# Reading a nanobody interface on an ESAT-6-like protein

The target was an ESAT-6-like protein from an unclassified member of the Oscillospiraceae.

Target sequence: MGNDRIEIDFHAAMESADALDQIAADLENALNNSYGEAMMRLSESWKGTNASFYQEKAAALMEQIQGSVNQIRSGAEEVRRTANRIHKAELLARTLAEARNY

The site was a helical surface spanning target residues E28 to E44 and S52 to E63. It offered methionines M39, M40 and M62 amid polar and acidic side chains.

Starting nanobody: QVQLVEYGGGSVQAGGYLRLSCVASGSVSRIIITGWYRQAPGKERELVASISKNGYINYADSVKGRFTISRDNAKNTVYLQMNSLKPEDTAVYYCAALYLGRLLILYWGQGTQVTVSS

The two are predicted to dock like this:
Amino acid sequence: MGNDRIEIDFHAAMESADALDQIAADLENALNNSYGEAMMRLSESWKGTNASFYQEKAAALMEQIQGSVNQIRSGAEEVRRTANRIHKAELLARTLAEARNY
Amino acid sequence: QVQLVEYGGGSVQAGGYLRLSCVASGSVSRIIITGWYRQAPGKERELVASISKNGYINYADSVKGRFTISRDNAKNTVYLQMNSLKPEDTAVYYCAALYLGRLLILYWGQGTQVTVSS
Repeated sequence: MGNDRIEIDFHAAMESADALDQIAADLENALNNSYGEAMMRLSESWKGTNASFYQEKAAALMEQIQGSVNQIRSGAEEVRRTANRIHKAELLARTLAEARNY
Repeated sequence: QVQLVEYGGGSVQAGGYLRLSCVASGSVSRIIITGWYRQAPGKERELVASISKNGYINYADSVKGRFTISRDNAKNTVYLQMNSLKPEDTAVYYCAALYLGRLLILYWGQGTQVTVSS
């Protein structure tokens, strides 16, 4: 199981999934911390009947960005699931090939 | 919709401490950031501390090292621990929560008075 191609490819896929999760976490932090902090300060100072238009647009953007975060996390899980399935299939194929008599 | 209720205000001598609580009710899962504002007489309201849904914390420079914000999700409560209180901390303290619904709305509590005597 050391450095053969099956294990190298599997670990590379798992590292890519981890990188996607880190990207999702960074985006979620920016959304909740930076964007949210700015909107909190704006909402504190901007009042009136016309505020609802900016409030609606700001909410929609926040939901869109959260949706992208969720999609990236789902993609990471799909990469992991696929990598596990391929890894098991490649190990089985090797085992079957090695068991053949010649 | 959310409702916010502050607790824990009062009078204390300089160097003392107080702990404020902000209890949230309603659609609390839609709160993105909860924060504490304060307003002293004749001054503009200022953000003192905030904590985001994912736990990121900010403080005003004037309170760093003295105040600590924290959250208990089981109780839907955000706390402000105020240590080493100074007369300059005297203000009405308001809890505010940024709510993500169809509109992005900042909800406010009623405020609680904090008075620090020299």

Numbering ran sequentially along each chain, without an antibody numbering scheme. All structures and outcomes were computed, and none was confirmed by experiment. Each mutant was compared with the baseline, the best design up to that point. Mutations always refer to the binder, and the residues they contacted belong to the target.

## CDR3 and the methionine surface

The first mutant combined G35L in CDR1 with L100A, G101I and L103V in CDR3. L100 had rested on target A59, M62 and E63, and L103 on Q55 and E56, while G35 and G101 grazed M40 and A59, respectively. Predicted affinity fell steeply, and no reliable binding geometry emerged. Shortening the leucines or enlarging the glycines could have spoiled the fit.

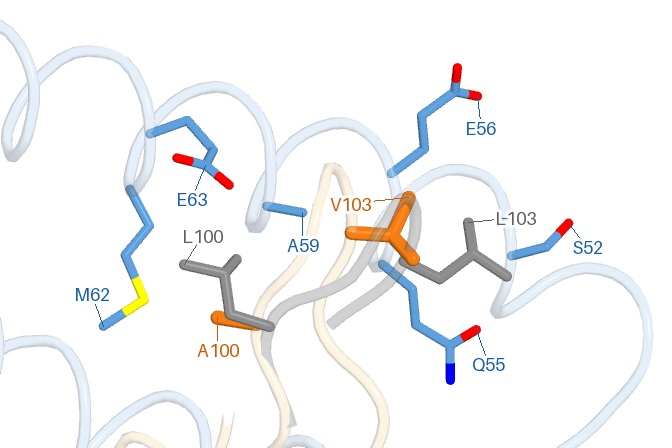
L103V and L100A, overlaid on the earlier pose near target Q55, E56, A59, M62 and E63, with old side chains gray, new ones orange and target residues blue. Each close-up shows one of several predicted models, with close polar atoms joined by dashes; a bond that most other predictions lack is treated as absent in the text.

T34R, S50D, L98R and L106I came next. Binder T34 had brushed target M40, S50 had hydrogen-bonded to E37, L98 had covered G36, M39 and M40, and L106 had met M40, S43 and E44. The predicted loss was large, with no dependable placement. An arginine among methionines and an aspartate beside a glutamate were both plausible liabilities.

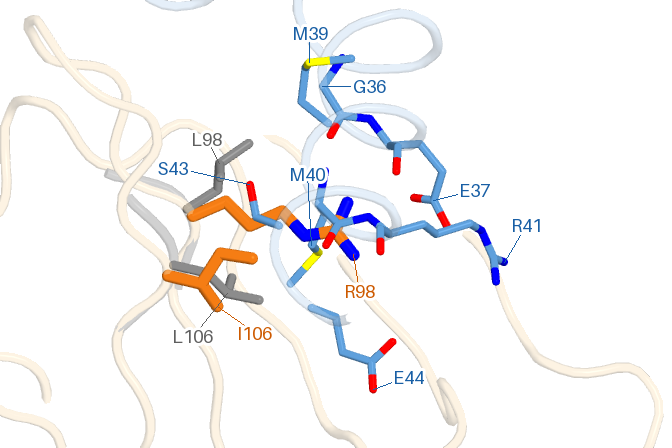
L98R and L106I, overlaid on the earlier pose near target G36, M39, M40, S43 and E44.

L98Y alone changed the leucine lying on target G36, M39 and M40. Predicted affinity dropped sharply, and the complex could not be modelled with confidence. Glycine lets a neighboring side chain approach a helix closely, and this spot probably suited leucine better than a long, rigid ring with a polar tip.

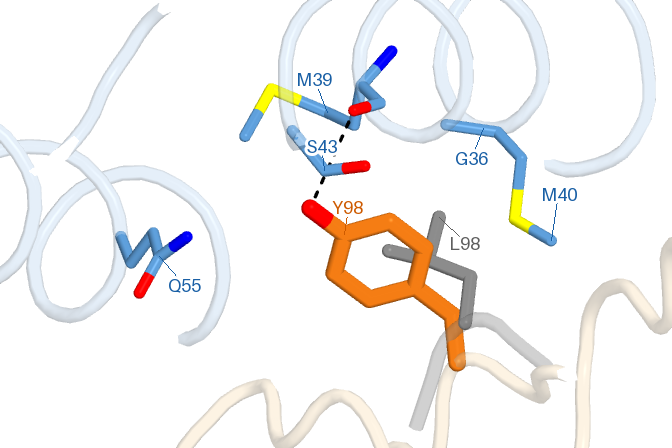
L98Y with target G36, M39 and M40.

L106R replaced the CDR3 leucine against target M40, S43 and E44. The result was a predicted loss. Arginine formed a salt bridge with E44 and a hydrogen bond to the M40 backbone, but binder I32 lost its packing on N32, and binder Y37 on E44. Accommodating the long side chain may have cost more than its bonds returned.

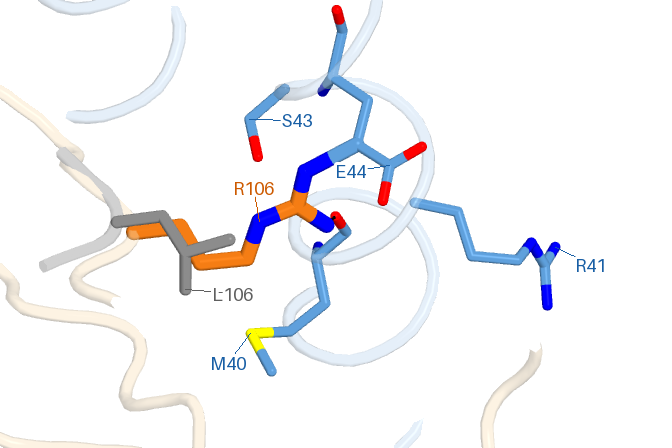
L106R with target M40, S43 and E44.

Another mutant joined I32L, Y56R, L98F and L106A. Binder I32 had touched target N32 and M62, Y56 had lain on N33, and both leucines had contacted M40. A large predicted loss followed, leaving the docking uncertain. A ring at 98 was again suspect, although the other mutations could have contributed.

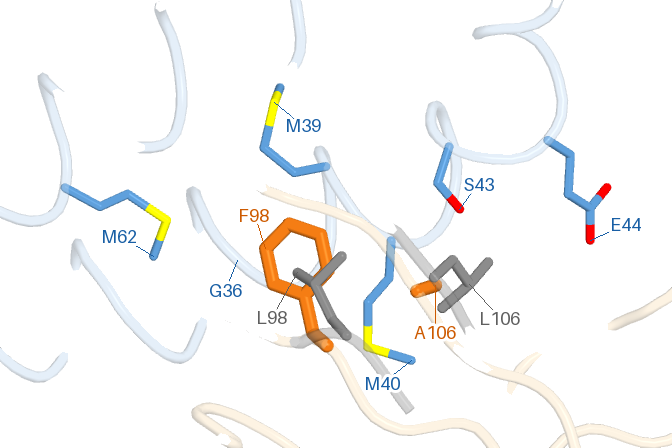
L98F and L106A with target G36, M39, M40, S43 and E44.

## CDR2 and the target's asparagines

S52R exchanged the CDR2 serine that hydrogen-bonded to target N33. Predicted affinity fell, and no trustworthy arrangement was found. Arginine may have been too large for this close approach.

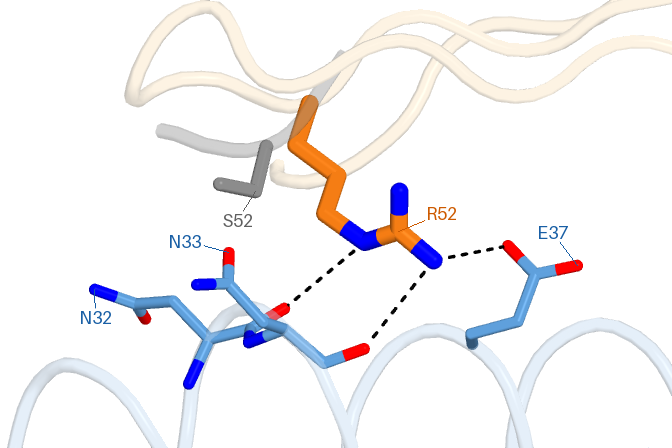
S52R with target N32, N33 and E37.

Y56Q replaced the CDR2 tyrosine resting on target N33. Predicted affinity rose, and this mutant became the baseline. Glutamine kept the packing and added a hydrogen bond to N33. Amides can both donate and accept hydrogen bonds, which likely made glutamine the better partner for asparagine.

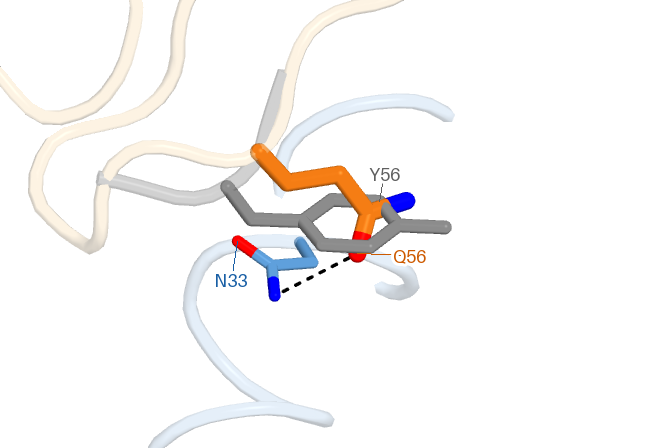
Y56Q with target N33.

## CDR3 along target Q55 to E63

Q56L was combined with R102K, L103K and I105H. Binder Q56 had bonded to target N33, R102 had formed a salt bridge with E56, L103 had leaned on Q55 and E56, and I105 had skimmed Q55. Together they gave a predicted loss. K103 gained a hydrogen bond to target S52, but L56 kept only packing, K102 lost the salt bridge and H105 made no lasting contact. The missing amide bond was one possible cause.

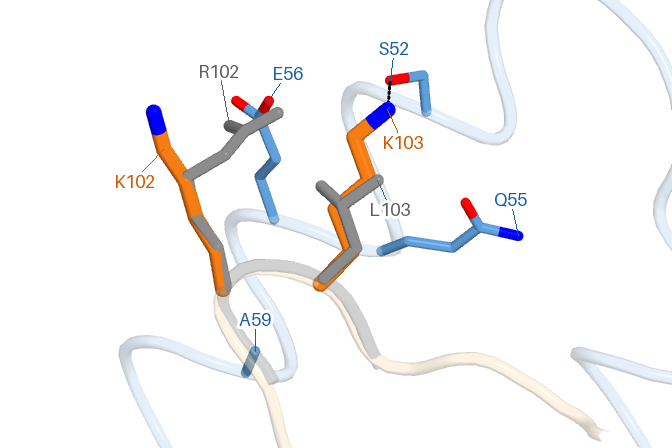
L103K and R102K with target S52, Q55, E56 and A59.

The next set was K53R, L103F, L104F and L106T. Binder K53 had just reached target N32, and L103 and L106 had packed around Q55 and S43, respectively. L104 had sat on M39, A58 and A59, with a backbone hydrogen bond to Q55. Predicted affinity fell greatly. R53 bonded to target N32 and Q66, T106 bonded to S43, and F103 kept its neighbors. F104 reached Y35 and M62 but lost the backbone bond, so its bulk may have displaced the loop.

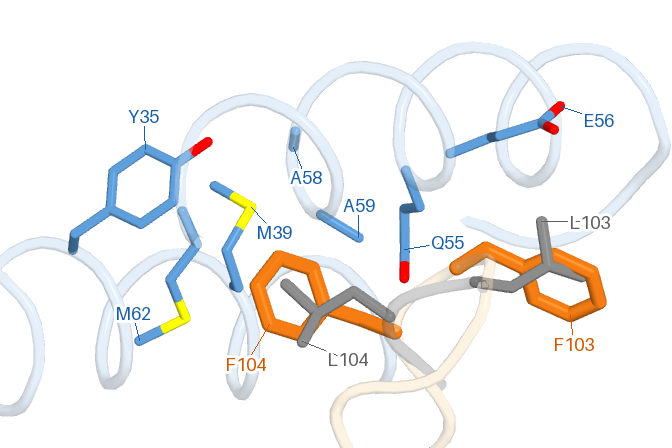
L104F and L103F with target Y35, M39, Q55, E56, A58, A59 and M62.

L103K by itself changed the leucine on target Q55 and E56. Predicted affinity held about level, and the baseline stayed. Lysine preserved that packing and bonded to target S52. Its hydrocarbon stem could apparently stand in for leucine, though the extra bond brought no net benefit.

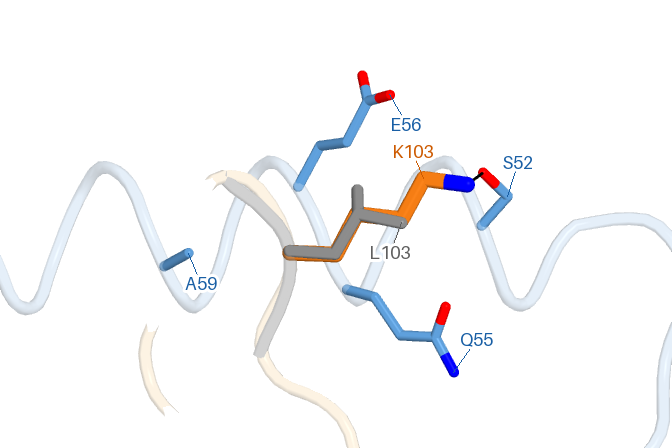
L103K with target S52, Q55 and E56.

R102K alone replaced the arginine paired with target E56. There was essentially no predicted change. Lysine made only glancing contact with Q55, E56 and A59, suggesting that the salt bridge contributed little. The earlier loss with both lysines therefore probably came from Q56L, I105H or the combination.

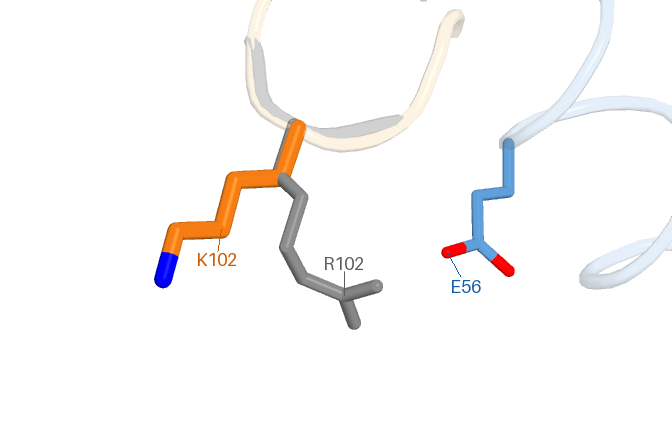
R102K with target E56.

I32T, S52Y, L103G and L104F were applied together. Binder I32 had contacted target N32 and M62, binder S52 had bonded to N33, and the leucines had covered Q55, E56, M39, A58 and A59. The predicted loss was severe, and the binder's position was unresolved. Crowding at 52 or 104 and lost packing at 32 or 103 were all candidates.

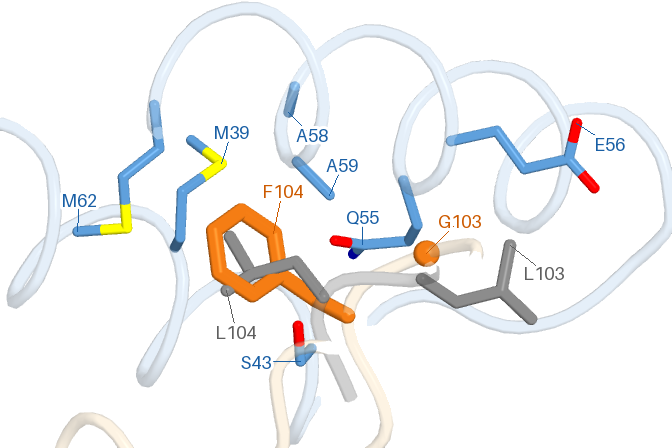
L104F and L103G with target M39, Q55, E56, A58 and A59.

L100D altered the leucine spanning target A59, M62 and E63. Predicted affinity declined. Aspartate retained only the M62 contact, and its shorter reach and negative charge near E63 probably both counted against it.

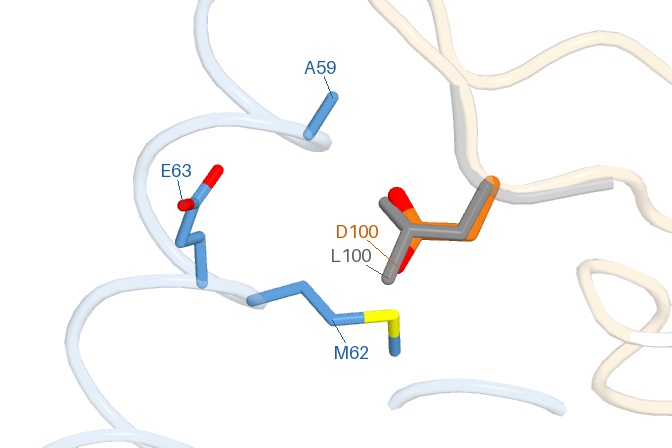
L100D with target A59, M62 and E63.

## CDR1 and the surface around target E37

I33R replaced the CDR1 isoleucine on target G36, E37 and M40. Predicted affinity barely moved, so the baseline was kept. Arginine formed a salt bridge with E37 and still touched M40, but no longer G36. The charge pair may simply have offset lost packing and the cost of shedding water.

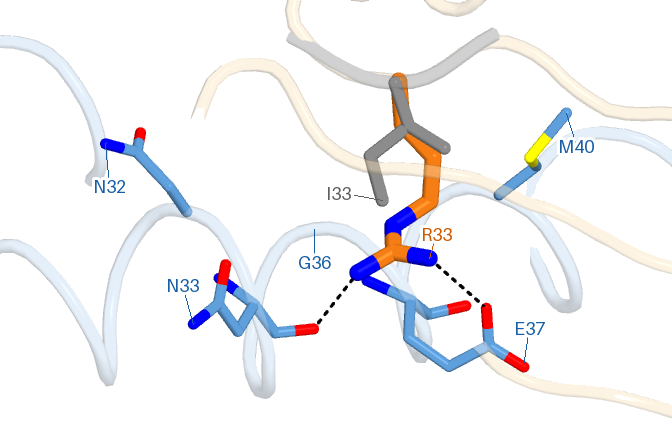
I33R with target G36, E37 and M40.

I33K was tried with S52V, L103K and L106G. Binder I33 had lain on target G36, E37 and M40, binder S52 had bonded to N33, L103 had met Q55 and E56, and L106 had met M40, S43 and E44. This gave a predicted gain, and all four mutations entered the baseline.

K33 formed a salt bridge with target E37 and hydrogen bonds to N33 and the N32 backbone. V52 packed on N32, K103 bonded to target S52, and the G106 backbone bonded to S43. In the framework, binder Y37 bonded to E37 and the R45 backbone to R41, while CDR1's R30 lost its salt bridge with E63. Removing the side chain at 106 may have let the binder settle differently, but no single mutation could be credited.

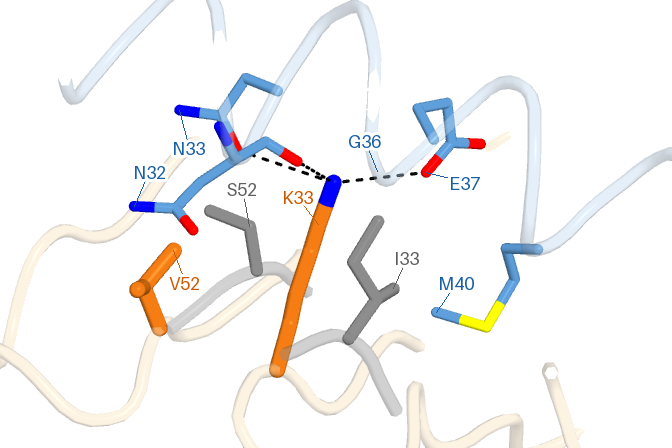
I33K and S52V with target N32, N33, G36, E37 and M40.

## CDR3 and its neighbors across both stretches

L98Y, R102L, L104I and I105D all lay in CDR3. L98 had covered target G36, M39 and M40, R102 had paired with E56, and I105 had touched Q55. L104 had nestled among Y35, M39, A58, A59 and M62. Predicted affinity plunged, with no credible docking. L98Y had been damaging alone and might have sufficed here, so little could be learned about the others.

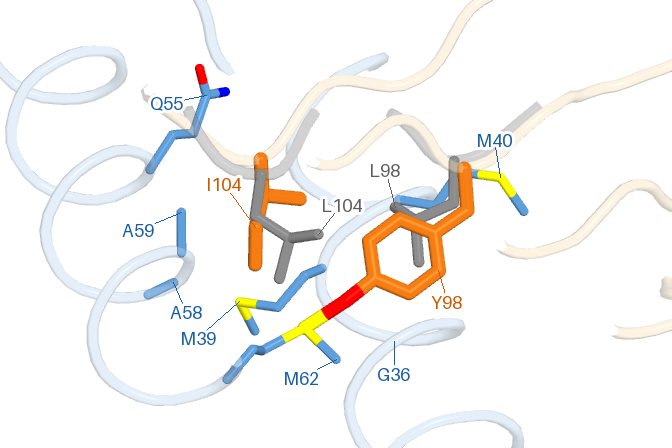
L104I and L98Y with target G36, M39, M40, A58, A59 and M62.

V52Y and N54S in CDR2 accompanied L104F and G106N. Binder V52 had packed on target N32, N54 had bonded to E28, L104 had occupied the patch around M39, and G106 had bonded to S43. A large predicted loss resulted, without a convincing complex. Three of the mutations added bulk at existing contacts, which suggested crowding.

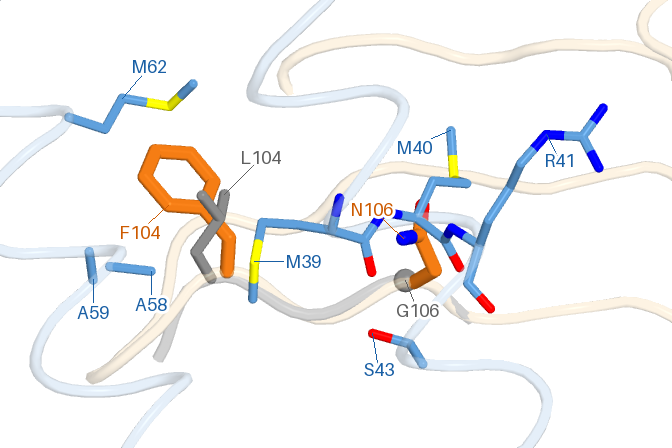
L104F and G106N, overlaid on the earlier pose near target M39, M40, S43, A58, A59 and M62.

S50D came with A96P, L100I and K103S. Binder S50 had grazed target N33, A96 had touched M40, L100 had spanned A59, M62 and E63, and K103 had engaged target S52, Q55 and E56. Predicted affinity went down. P96 and I100 kept their partners, but S103 retained only Q55, and D50 had no consistent contact. Binder K33 lost its links to N33 and E37, perhaps because the new aspartate competed for its charge.

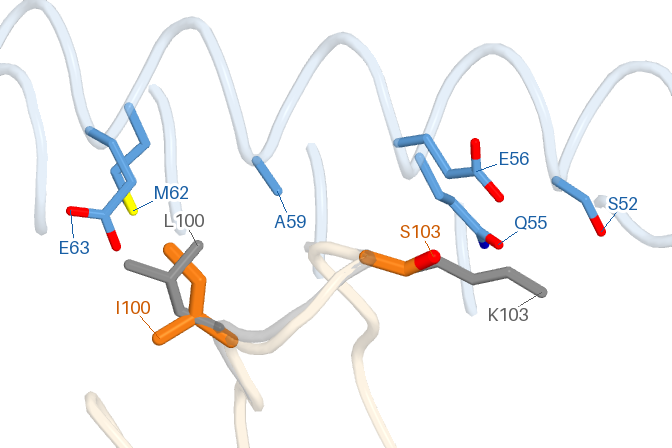
K103S and L100I with target S52, Q55, E56, A59, M62 and E63.

## The whole interface

The best design carried I33K, S52V, Y56Q, L103K and L106G. Its predicted affinity was far above that of the start, and its interface was modelled with moderate confidence.

Final nanobody: QVQLVEYGGGSVQAGGYLRLSCVASGSVSRIIKTGWYRQAPGKERELVASIVKNGQINYADSVKGRFTISRDNAKNTVYLQMNSLKPEDTAVYYCAALYLGRKLIGYWGQGTQVTVSS

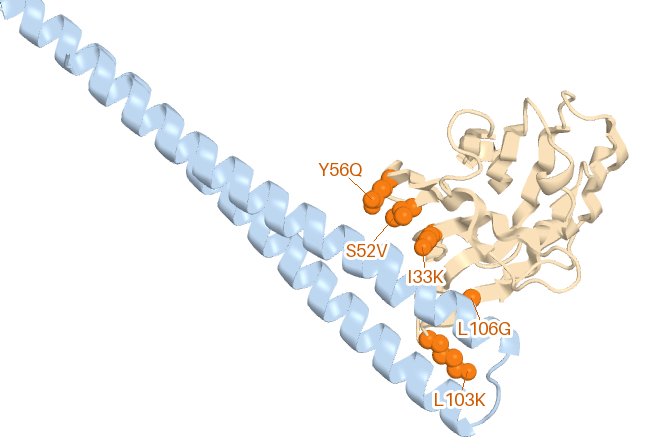
The final complex, with the target pale blue, the binder pale orange and side chains that differ from the start shown as orange spheres.

The predictions favored a core of CDR3 leucines: L98 on target G36, M39 and M40, L100 on A59, M62 and E63, and L104 between M39 and M62, with its backbone bonded to Q55. Single mutations argued against tyrosine at 98 and aspartate at 100. Phenylalanine at 104 appeared only in large predicted losses, though always with other mutations.

Around that core, the clearest preference was for glutamine at binder 56, facing target N29 and N33. Lysine at 33 beside target E37, a compact valine at 52 and glycine at 106 were favored as a group, together with lysine at 103. Positions 102 and 103 each tolerated lysine without a predicted gain. Arginine was disfavored at binder 52 and 106, and extra salt bridges alone did not raise predicted affinity, even on this acidic surface.